A nanobody interface on the helices of PqqD

The target is PqqD (coenzyme PQQ synthesis protein D) from Pseudonocardiaceae, a small protein that binds the precursor peptide PqqA during synthesis of the cofactor PQQ. The binder is a nanobody, a single antibody domain that makes most of its contacts through three loops, CDR1, CDR2 and CDR3. Every structure and every outcome below is computed; nothing has been measured in a laboratory.

Target sequence: MSTEQATRIAVGPIRAVNENEYVATVDGGEHRVLLPHWLLAKLVAREYCQDELDGPRAVEAAVRALVEVHPGRPLPDVIEVDRLVRAEHDYLDHLASRLCRH

Starting nanobody: QVQLQESGGGLEQAGDSLRLSCAASGLTSNIVLAGWFRQAPGKEREFVAYINVSSGRTYYTNSVKGRFTISRDNAKNTVYLQMNSLKPEDTAVYYCARETTSYRSGSFGGFDYWGQGTQVTVSS

Predicted structure:
């Protein structure tokens, strides 16, 4: 149910503002996604996914994981990935699961 | 109890090299990631380098790529940071850290164990 909703949302285009911040279009609305470079590097270093992982792929996974853990809630204007990983026990598991999907 | 001890910090001139060491004692099972962070006065602590303990793969923040090398000696439970071509902007307290399988620890960046830090000062 929540996995299907997270898979069906349209995520993209995604552009980098700098190495710590992106703007993602989700179902036609723009959202700021704060994904610090140290967190991206950590996700890569833990090898959650065997494939190459870059900022845009990680941002897409982060948005879809948020929809999975908070189904039916509107996405916030600013998505703080580090805060979600620390505050939401299940968020990292969902994020890690989606890092290997397309 | 796991304890991390940094050593090798000091005062260097720009262009010089310095090698930091981080020895771990106590129980070290389930360590996934080891890393170095740094914190300059008035700034937030920032990531410098990670090494996956199992695979040996390394990852660096952009400002140190090509100049710094993280390595490990698993037999000695020690992680190293070789810092070449030092710049004044590398001046900071350097902390080593080790992470277990859980990201949810209360420490910075999710690392479970931290050293006390070693000062590196690079004069121009």
């Amino acid at each position: 149910m929540s996995t299907e909703q997270a898979t069906r949302i349209a995520v993209g285009p995604i552009r980098a503002v700098n190495e710590n911040e992106y703007v993602a279009t989700v179902d036609g609305g723009e959202h700021r996604v704060l994904l610090p470079h140290w967190l991206l590097a950590k996700l890569v270093a833990r090898e959650y996914c065997q494939d190459e992982l870059d900022g845009p792929r990680a941002v897409e996974a982060a948005v879809r994981a948020l929809v999975e853990v908070h189904p039916g809630r509107p996405l916030p204007d600013v998505i703080e990935v580090d805060r979600l990983v620390r505050a939401e026990h299940d968020y990292l598991d969902h994020l890690a699961s989606r890092l290997c999907r397309h | 109890q796991v304890q991390l001890q940094e050593s090798g910090g000091g005062l260097e001139q720009a262009g010089d090299s310095l090698r930091l060491s981080c020895a771990a004692s106590g129980l070290t099972s389930n360590i996934v990631l080891a890393g170095w962070f740094r914190q300059a006065p008035g700034k937030e602590r920032e990531f410098v380098a990670y090494i996956n303990v199992s695979s040996g793969r390394t990852y660096y923040t952009n400002s140190v790529k090509g100049r710094f090398t993280i390595s490990r000696d698993n037999a000695k439970n020690t992680v190293y940071l070789q810092m070449n071509s030092l710049k004044p902007e590398d001046t900071a307290v350097y902390y080593c850290a080790r992470e277990t399988t859980s990201y949810r620890s209360g420490s910075f960046g999710g690392f479970d164990y931290w050293g006390q830090g070693t000062q590196v000062t690079v004069s121009s």

Residues are numbered sequentially along each chain as shown. The site poses a mixed chemical problem. Target helix residues W38, L39, A41, L43, V44 and A45 offer a greasy surface, but the basic residues K42 and R46 rise from the same stretch, and the acidic residues E47, D51 and E52 lie close by. A binder must cover the greasy part while giving the charged groups suitable partners. In the starting model, nanobody F47, Y50 and L33 cover much of the helix, E99 in CDR3 forms salt bridges with target K42 and R46, and F111 lies against K42. CDR2 adds S55, hydrogen-bonded to target E47, and Y59, which rests on V44 and A45.

1. The first candidate carries S102L/F111W, both in CDR3, and is predicted to weaken binding. In the starting design S102 only grazes target R46, while F111 lies against K42. With leucine and tryptophan in their place, the model finds no reliable placement for the nanobody. Both new side chains are larger, so crowding is a possible cause, but the pair cannot be separated. The starting design remains the best design so far.

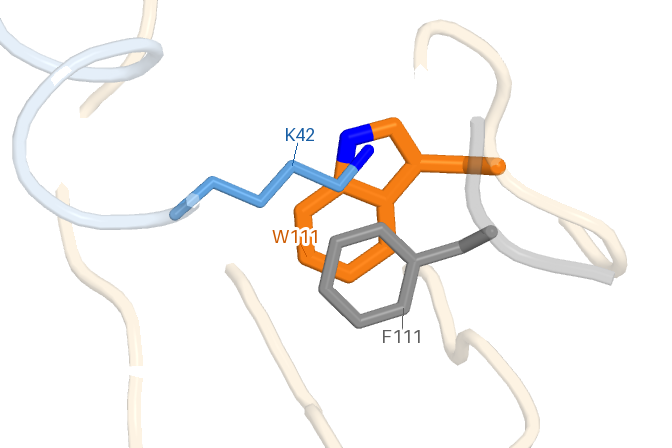
Close-up of F111W near target K42, with the old side chain in gray, the new one in orange and the target in blue. Only one of the repeated predictions is pictured each time, with dashes for its possible hydrogen bonds; the text goes by what most predictions agree on, which may be fewer bonds.

2. The next candidate makes the single substitution S55D in CDR2, and predicted binding stays about the same. S55 hydrogen-bonds to target E47; D55 gives that up and lies against Y48 instead. An acid facing an acid is a poor match, which may be why the contact with E47 disappears. Elsewhere, the backbone of F108 gains a hydrogen bond to target K42. The starting design is kept.

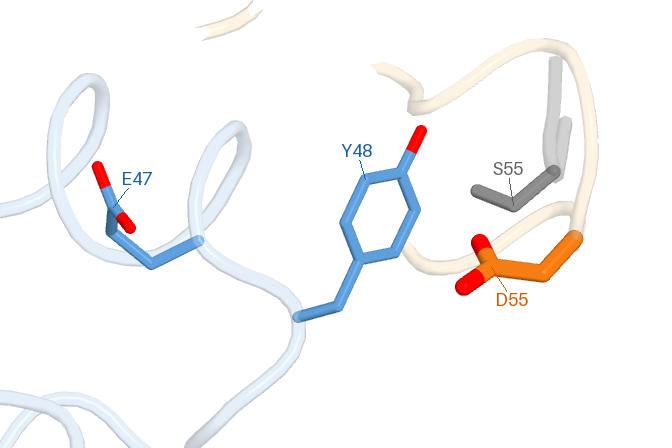
Close-up of S55D with target residues E47 and Y48.

3. T101D, in CDR3, is also predicted to leave binding roughly unchanged. The backbone of T101 hydrogen-bonds to target R46, and in the variant that bond is gone, with D101 only brushing the arginine. The F108 backbone again gains a hydrogen bond to K42, which may offset the loss. The starting design stays in place.

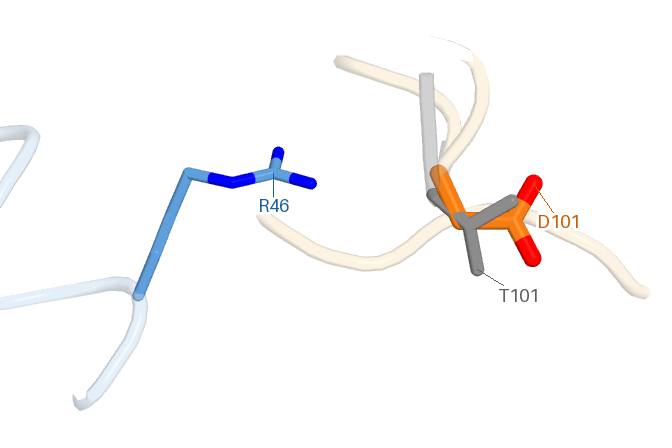
Close-up of T101D beside target R46.

4. L33V/F111M pairs a CDR1 substitution with one in CDR3, and the candidate is predicted to bind about as well as the best design so far. L33 spans target K42, A45 and R46, whereas the smaller V33 reaches only R46. M111 has slight contact with K42, where F111 lay against it. The T101 backbone bond to R46 is lost, but nanobody R57 gains a hydrogen bond to the backbone of Q50 and K65 a salt bridge with E52. These polar gains may balance the lost packing. Nothing is carried forward.

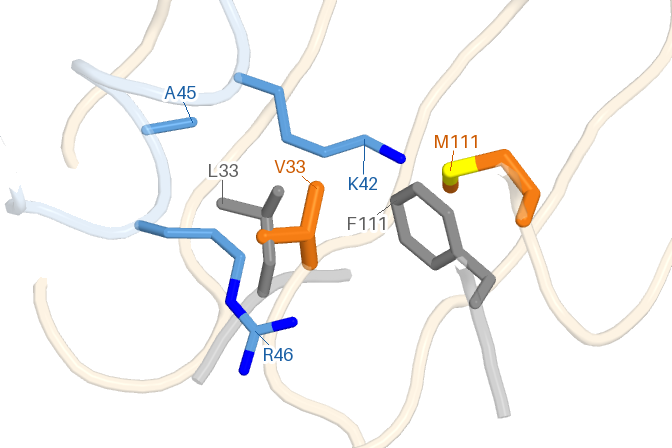
Close-up of L33V/F111M with target residues K42, A45 and R46.

5. Y50H/G110E, in CDR2 and CDR3, is predicted to weaken binding. Y50 sits centrally, covering target A41, K42 and A45 and hydrogen-bonding to the backbone of W38; G110 has only slight contact with K42. The variant has no dependable modelled pose. Histidine is smaller than tyrosine and may cover the helix less well, but G110E came with it, so the cause stays open. The starting design is retained.

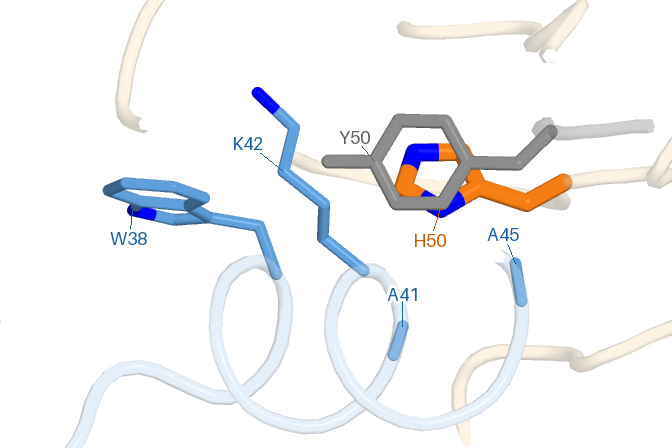
Close-up of Y50H with target residues W38, A41, K42 and A45.

6. The candidate with E99R, in CDR3, is predicted to weaken binding greatly. E99 forms salt bridges with target K42 and R46. Arginine replaces that negative charge with a positive one facing two basic residues, and the model no longer places the complex with any certainty. Charge repulsion is the likely reason. The starting design is still the best so far.

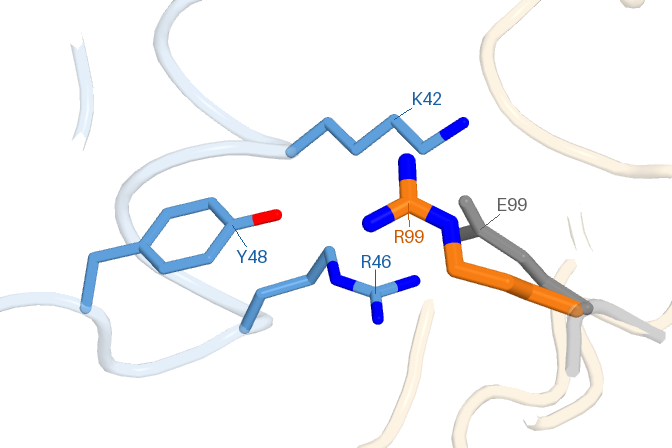
Close-up of E99R, laid onto the earlier design's pose, with target residues K42, R46 and Y48.

7. E99D/F111D places two aspartates in CDR3, and the candidate is predicted to strengthen binding by a large margin. D99 keeps the salt bridges with target K42 and R46 and also lies against K42. D111 replaces an aromatic contact with a salt bridge to K42. Some contacts are lost, including the hydrogen bond from Y50 to the backbone of W38, while Y59 gains one to H37. A second acid near the basic pair plausibly helps, though the two substitutions are not separated here. Both are carried forward, and this becomes the best design so far.

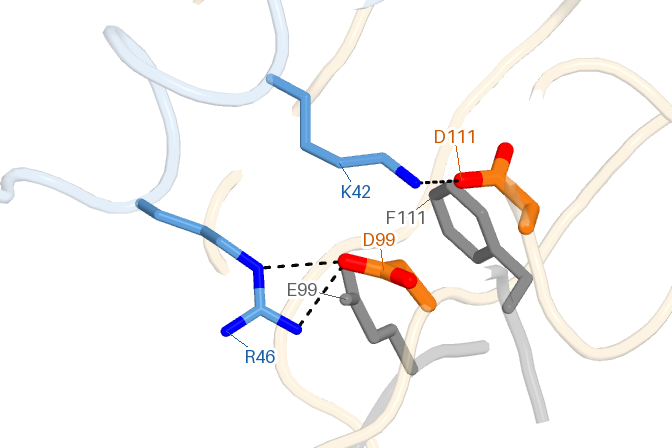
Close-up of E99D/F111D with target residues K42 and R46.

8. D111M now alters one of those aspartates alone, and it is predicted to weaken binding. The salt bridge between D111 and target K42 disappears, and M111 has only a glancing contact with the lysine. Nanobody R104 gains a salt bridge with target D93, but Y59 loses its hydrogen bond to H37. Methionine has no charge to offer K42, which probably accounts for much of the drop. The design with D99 and D111 stands.

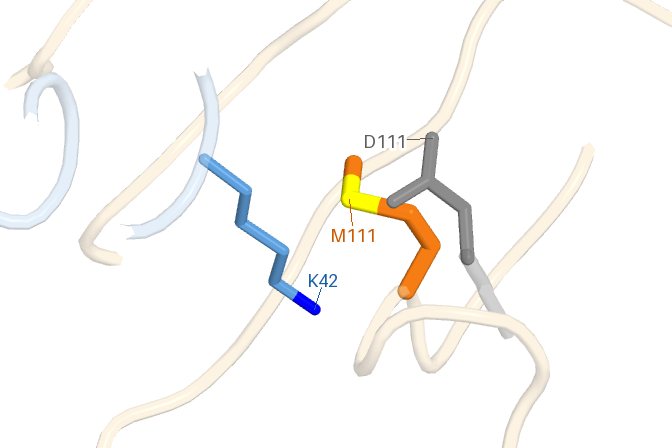
Close-up of D111M beside target K42.

9. Y59G, in CDR2, is predicted to weaken binding greatly. Y59 hydrogen-bonds to target H37 and rests on A41 and V44; G59 scarcely meets H37. The whole pose shifts, and Y50 no longer covers K42. Glycine has no side chain to supply the lost aromatic surface or polar group, a likely reason for the result. The best design so far is unchanged.

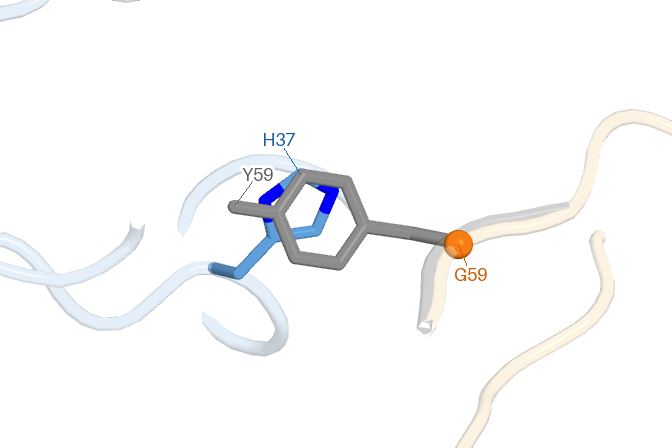
Close-up of Y59G, with the old binder laid onto the new pose, near target H37.

10. S55D/R57S changes two CDR2 positions, and the candidate is predicted to bind far more weakly. D55 trades the hydrogen bond to target E47 for contact with Y48. R57 lies against E47, but S57 has no lasting contact with the target. Losing a positive charge near acidic E47 may be costly. S55D alone made little difference in the starting design, which points toward R57S without proving it, since the background has changed. The substitutions are dropped.

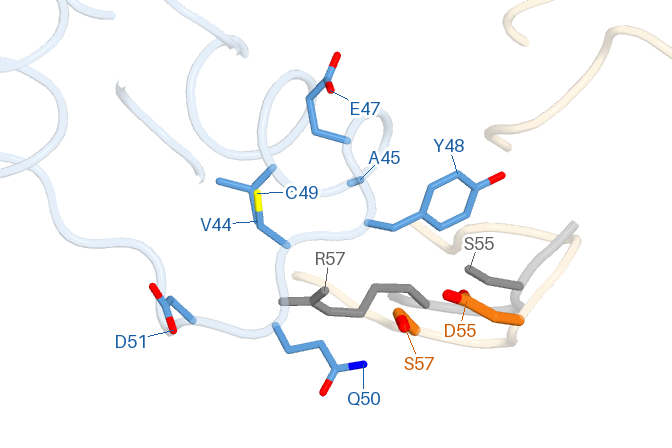
Close-up of S55D/R57S with target residues V44, A45, E47, Y48, C49, Q50 and D51.

11. G109P, in CDR3, is predicted to strengthen binding. G109 only grazes target W38 and K42, whereas P109 lies against K42 and makes a backbone hydrogen bond to it. The pose shifts as well: N52, S55 and R57 now contact target Y48, while the contacts of S55 and R57 with E47 and of Y59 with H37 are lost. Proline's added nonpolar surface may explain part of the gain. P109 joins D99 and D111 in the best design so far.

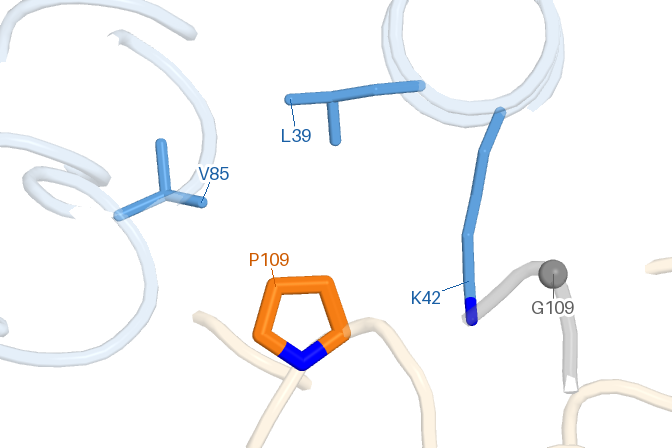
Close-up of G109P, with the old binder laid onto the new pose, and target residues L39, K42 and V85.

12. T100P/S102G, both in CDR3, is predicted to leave binding about the same. T100 has no lasting target contact, while the backbone of P100 hydrogen-bonds to target R46. S102 touches R46 slightly, and G102 does not. With little contact at either position beforehand, a small effect is unsurprising. The best design so far is kept.

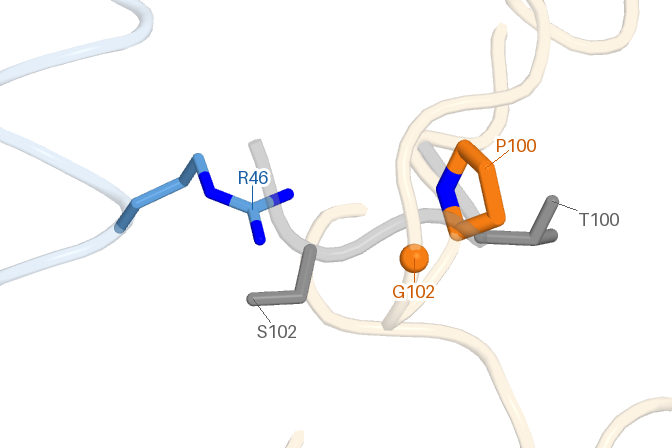
Close-up of T100P/S102G near target R46.

13. S107T, another CDR3 substitution, brings no clear change in predicted binding. Neither serine nor threonine here holds a lasting contact with the target, and the two are similar in size and polarity. P109 newly rests on target R86, with no visible benefit. The design is not updated.

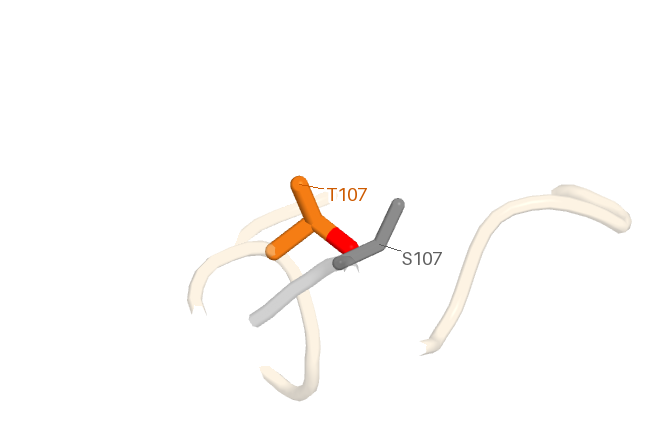
Close-up of S107T, where no target residue is close enough to be drawn.

14. L33I/Y103L, in CDR1 and CDR3, is predicted to weaken binding. I33 keeps A45 and R46 but loses K42. Y103 rests on target R46 and L92 and hydrogen-bonds to E47; L103 keeps the packing, adds Y48 and loses the hydrogen bond. Leucine has no polar group to replace it, a possible reason, but the effects of the two substitutions cannot be divided. The best design so far holds.

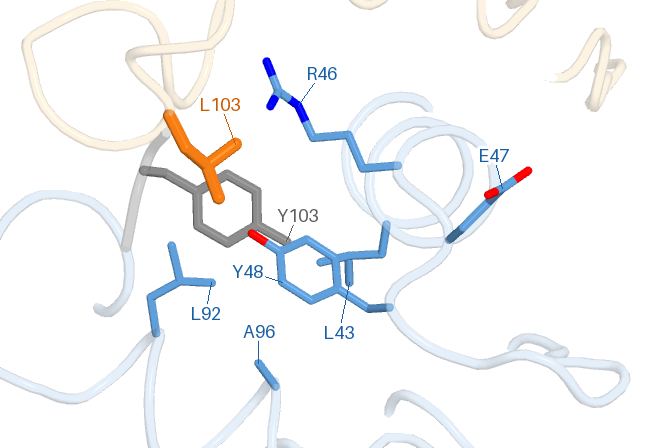
Close-up of Y103L with target residues L43, R46, E47, Y48, L92 and A96.

15. D99G/T101I, in CDR3, yields a candidate predicted to bind far more weakly. D99 forms salt bridges with target K42 and R46, and the T101 backbone hydrogen-bonds to R46. No trustworthy pose emerges for the variant. Glycine removes the negative charge that faces the two basic residues, a probable contributor, although T101I may also play a part. Neither substitution is kept.

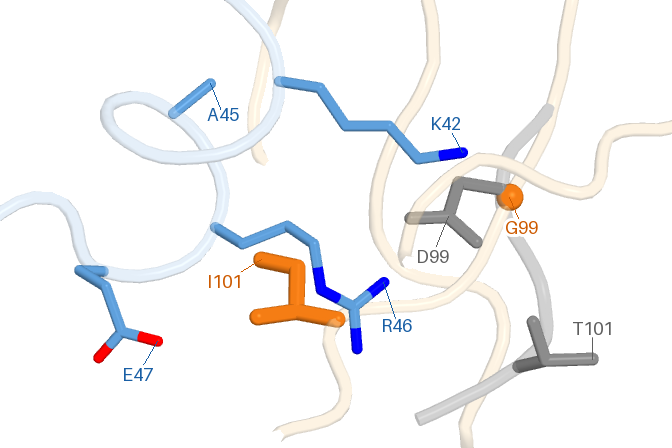
Close-up of D99G/T101I, laid onto the earlier design's pose, with target residues K42, A45, R46 and E47.

16. D99K changes the same aspartate alone, and it is predicted to weaken binding greatly. The acid that paired with target K42 and R46 becomes a base, and the modelled complex loses its definite arrangement. Repulsion between like charges again fits, as it did for E99R. D99 stays.

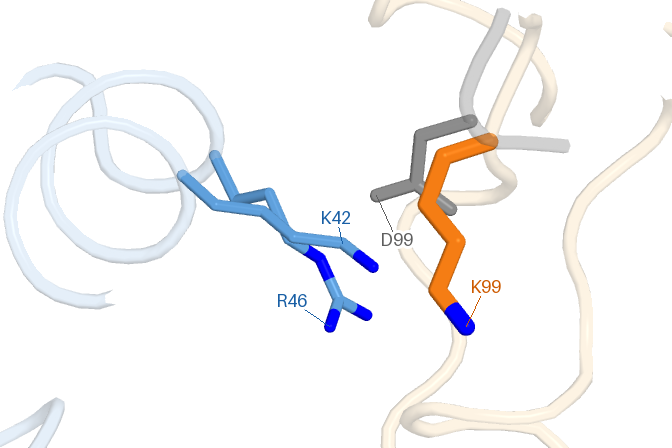
Close-up of D99K with target residues K42 and R46.

17. V53A, in CDR2, is predicted to strengthen binding. Neither valine nor alanine has a lasting contact with the target. The one listed gain is P109 resting on target R86, and the same gain came with S107T without any benefit, so the contacts do not explain this result. A53 is carried forward with D99, P109 and D111.

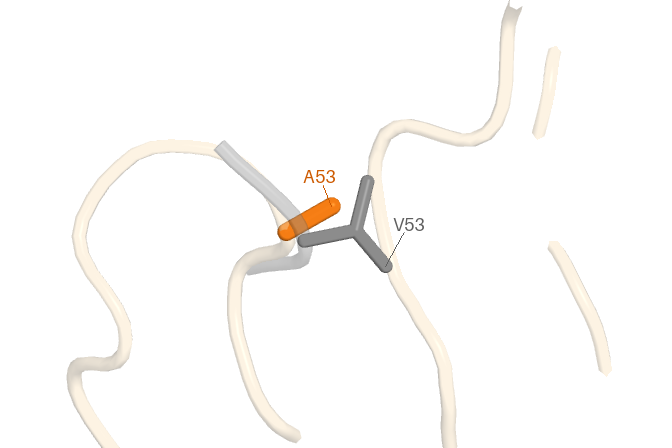
Close-up of V53A, where no target residue is close enough to be drawn.

18. Y103H, in CDR3, is predicted to make little difference to binding. Y103 hydrogen-bonds to target R46 and E47, lies against R46 and L92, and makes a backbone hydrogen bond to H89. H103 has none of these contacts, and P109 also leaves R86. F47 gains contact with L53, but that seems a small return, and the contacts leave the steady prediction unexplained. The tyrosine is retained.

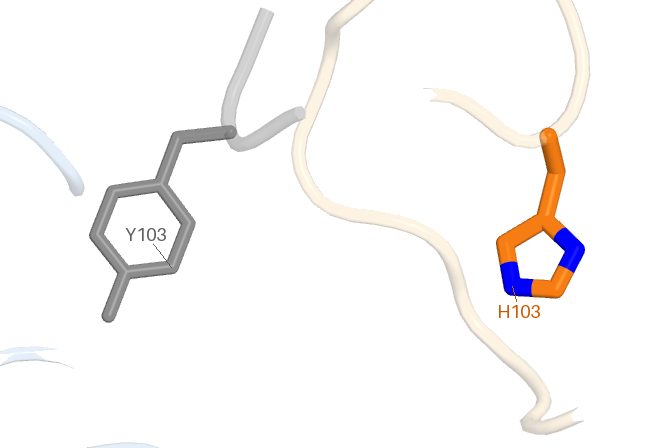
Close-up of Y103H, with the old binder laid onto the new pose and no target residue close enough to be drawn.

19. P109Y, in CDR3, is predicted to leave binding about the same. P109 rests on target W38 and R86 and makes a backbone hydrogen bond to K42. Y109 keeps W38 and R86, adds V85 and hydrogen-bonds to D82, but loses the bond to K42. The larger aromatic ring's new contacts may simply offset that loss. P109 remains.

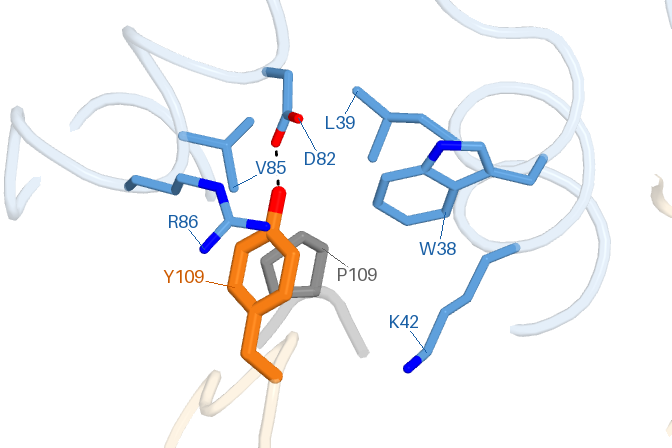
Close-up of P109Y with target residues W38, L39, K42, D82, V85 and R86.

The overall best is therefore the candidate from paragraph 17, which carries V53A/E99D/G109P/F111D and is predicted to bind far more strongly than the starting design.

Final nanobody: QVQLQESGGGLEQAGDSLRLSCAASGLTSNIVLAGWFRQAPGKEREFVAYINASSGRTYYTNSVKGRFTISRDNAKNTVYLQMNSLKPEDTAVYYCARDTTSYRSGSFPGDDYWGQGTQVTVSS

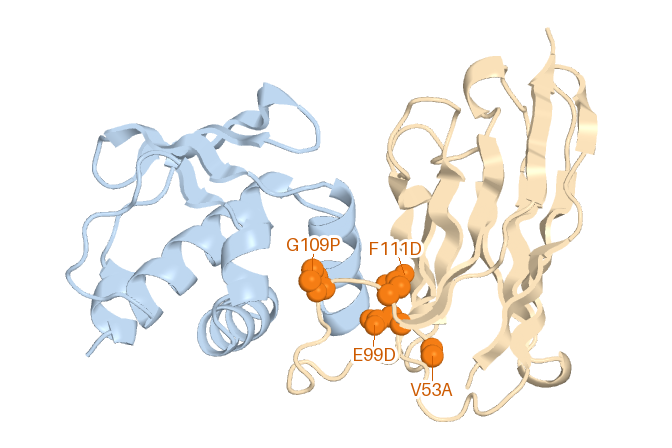
The whole final complex, with the target in pale blue, the binder in pale orange and the side chains that differ from the start shown as orange spheres.

What this target wants from a binder

The predictions favor negative charge opposite target K42 and R46. Position 99 needs an acid: arginine and lysine there are each predicted to be very harmful, and glycine fares as badly, though only alongside T101I. Whether aspartate beats glutamate is untested, because E99D came with F111D. At position 111, aspartate is favored over methionine once D99 is present, in keeping with its salt bridge to K42.

Around those charges, the helix favors side chains that cover it. Y59 should stay a large aromatic with a polar group, since glycine is predicted to be very damaging. Y50 and L33 cover the helix centrally, but they were changed only in pairs, so their individual needs are less certain. Position 109 favors proline over glycine, and tyrosine serves about equally well. R57 suits the acidic edge, where the final model pairs it with D51; losing it appears risky, though that rests on a paired change.

Other positions look more forgiving. T101D, S107T and Y103H each alter predicted binding little, even where contacts vanish, so a longer list of contacts is not by itself a better design. The benefit of alanine at position 53 is predicted but unexplained. Above all, the predictions advise against placing positive charge at position 99, facing K42 and R46, and against stripping the aromatic side chain from position 59.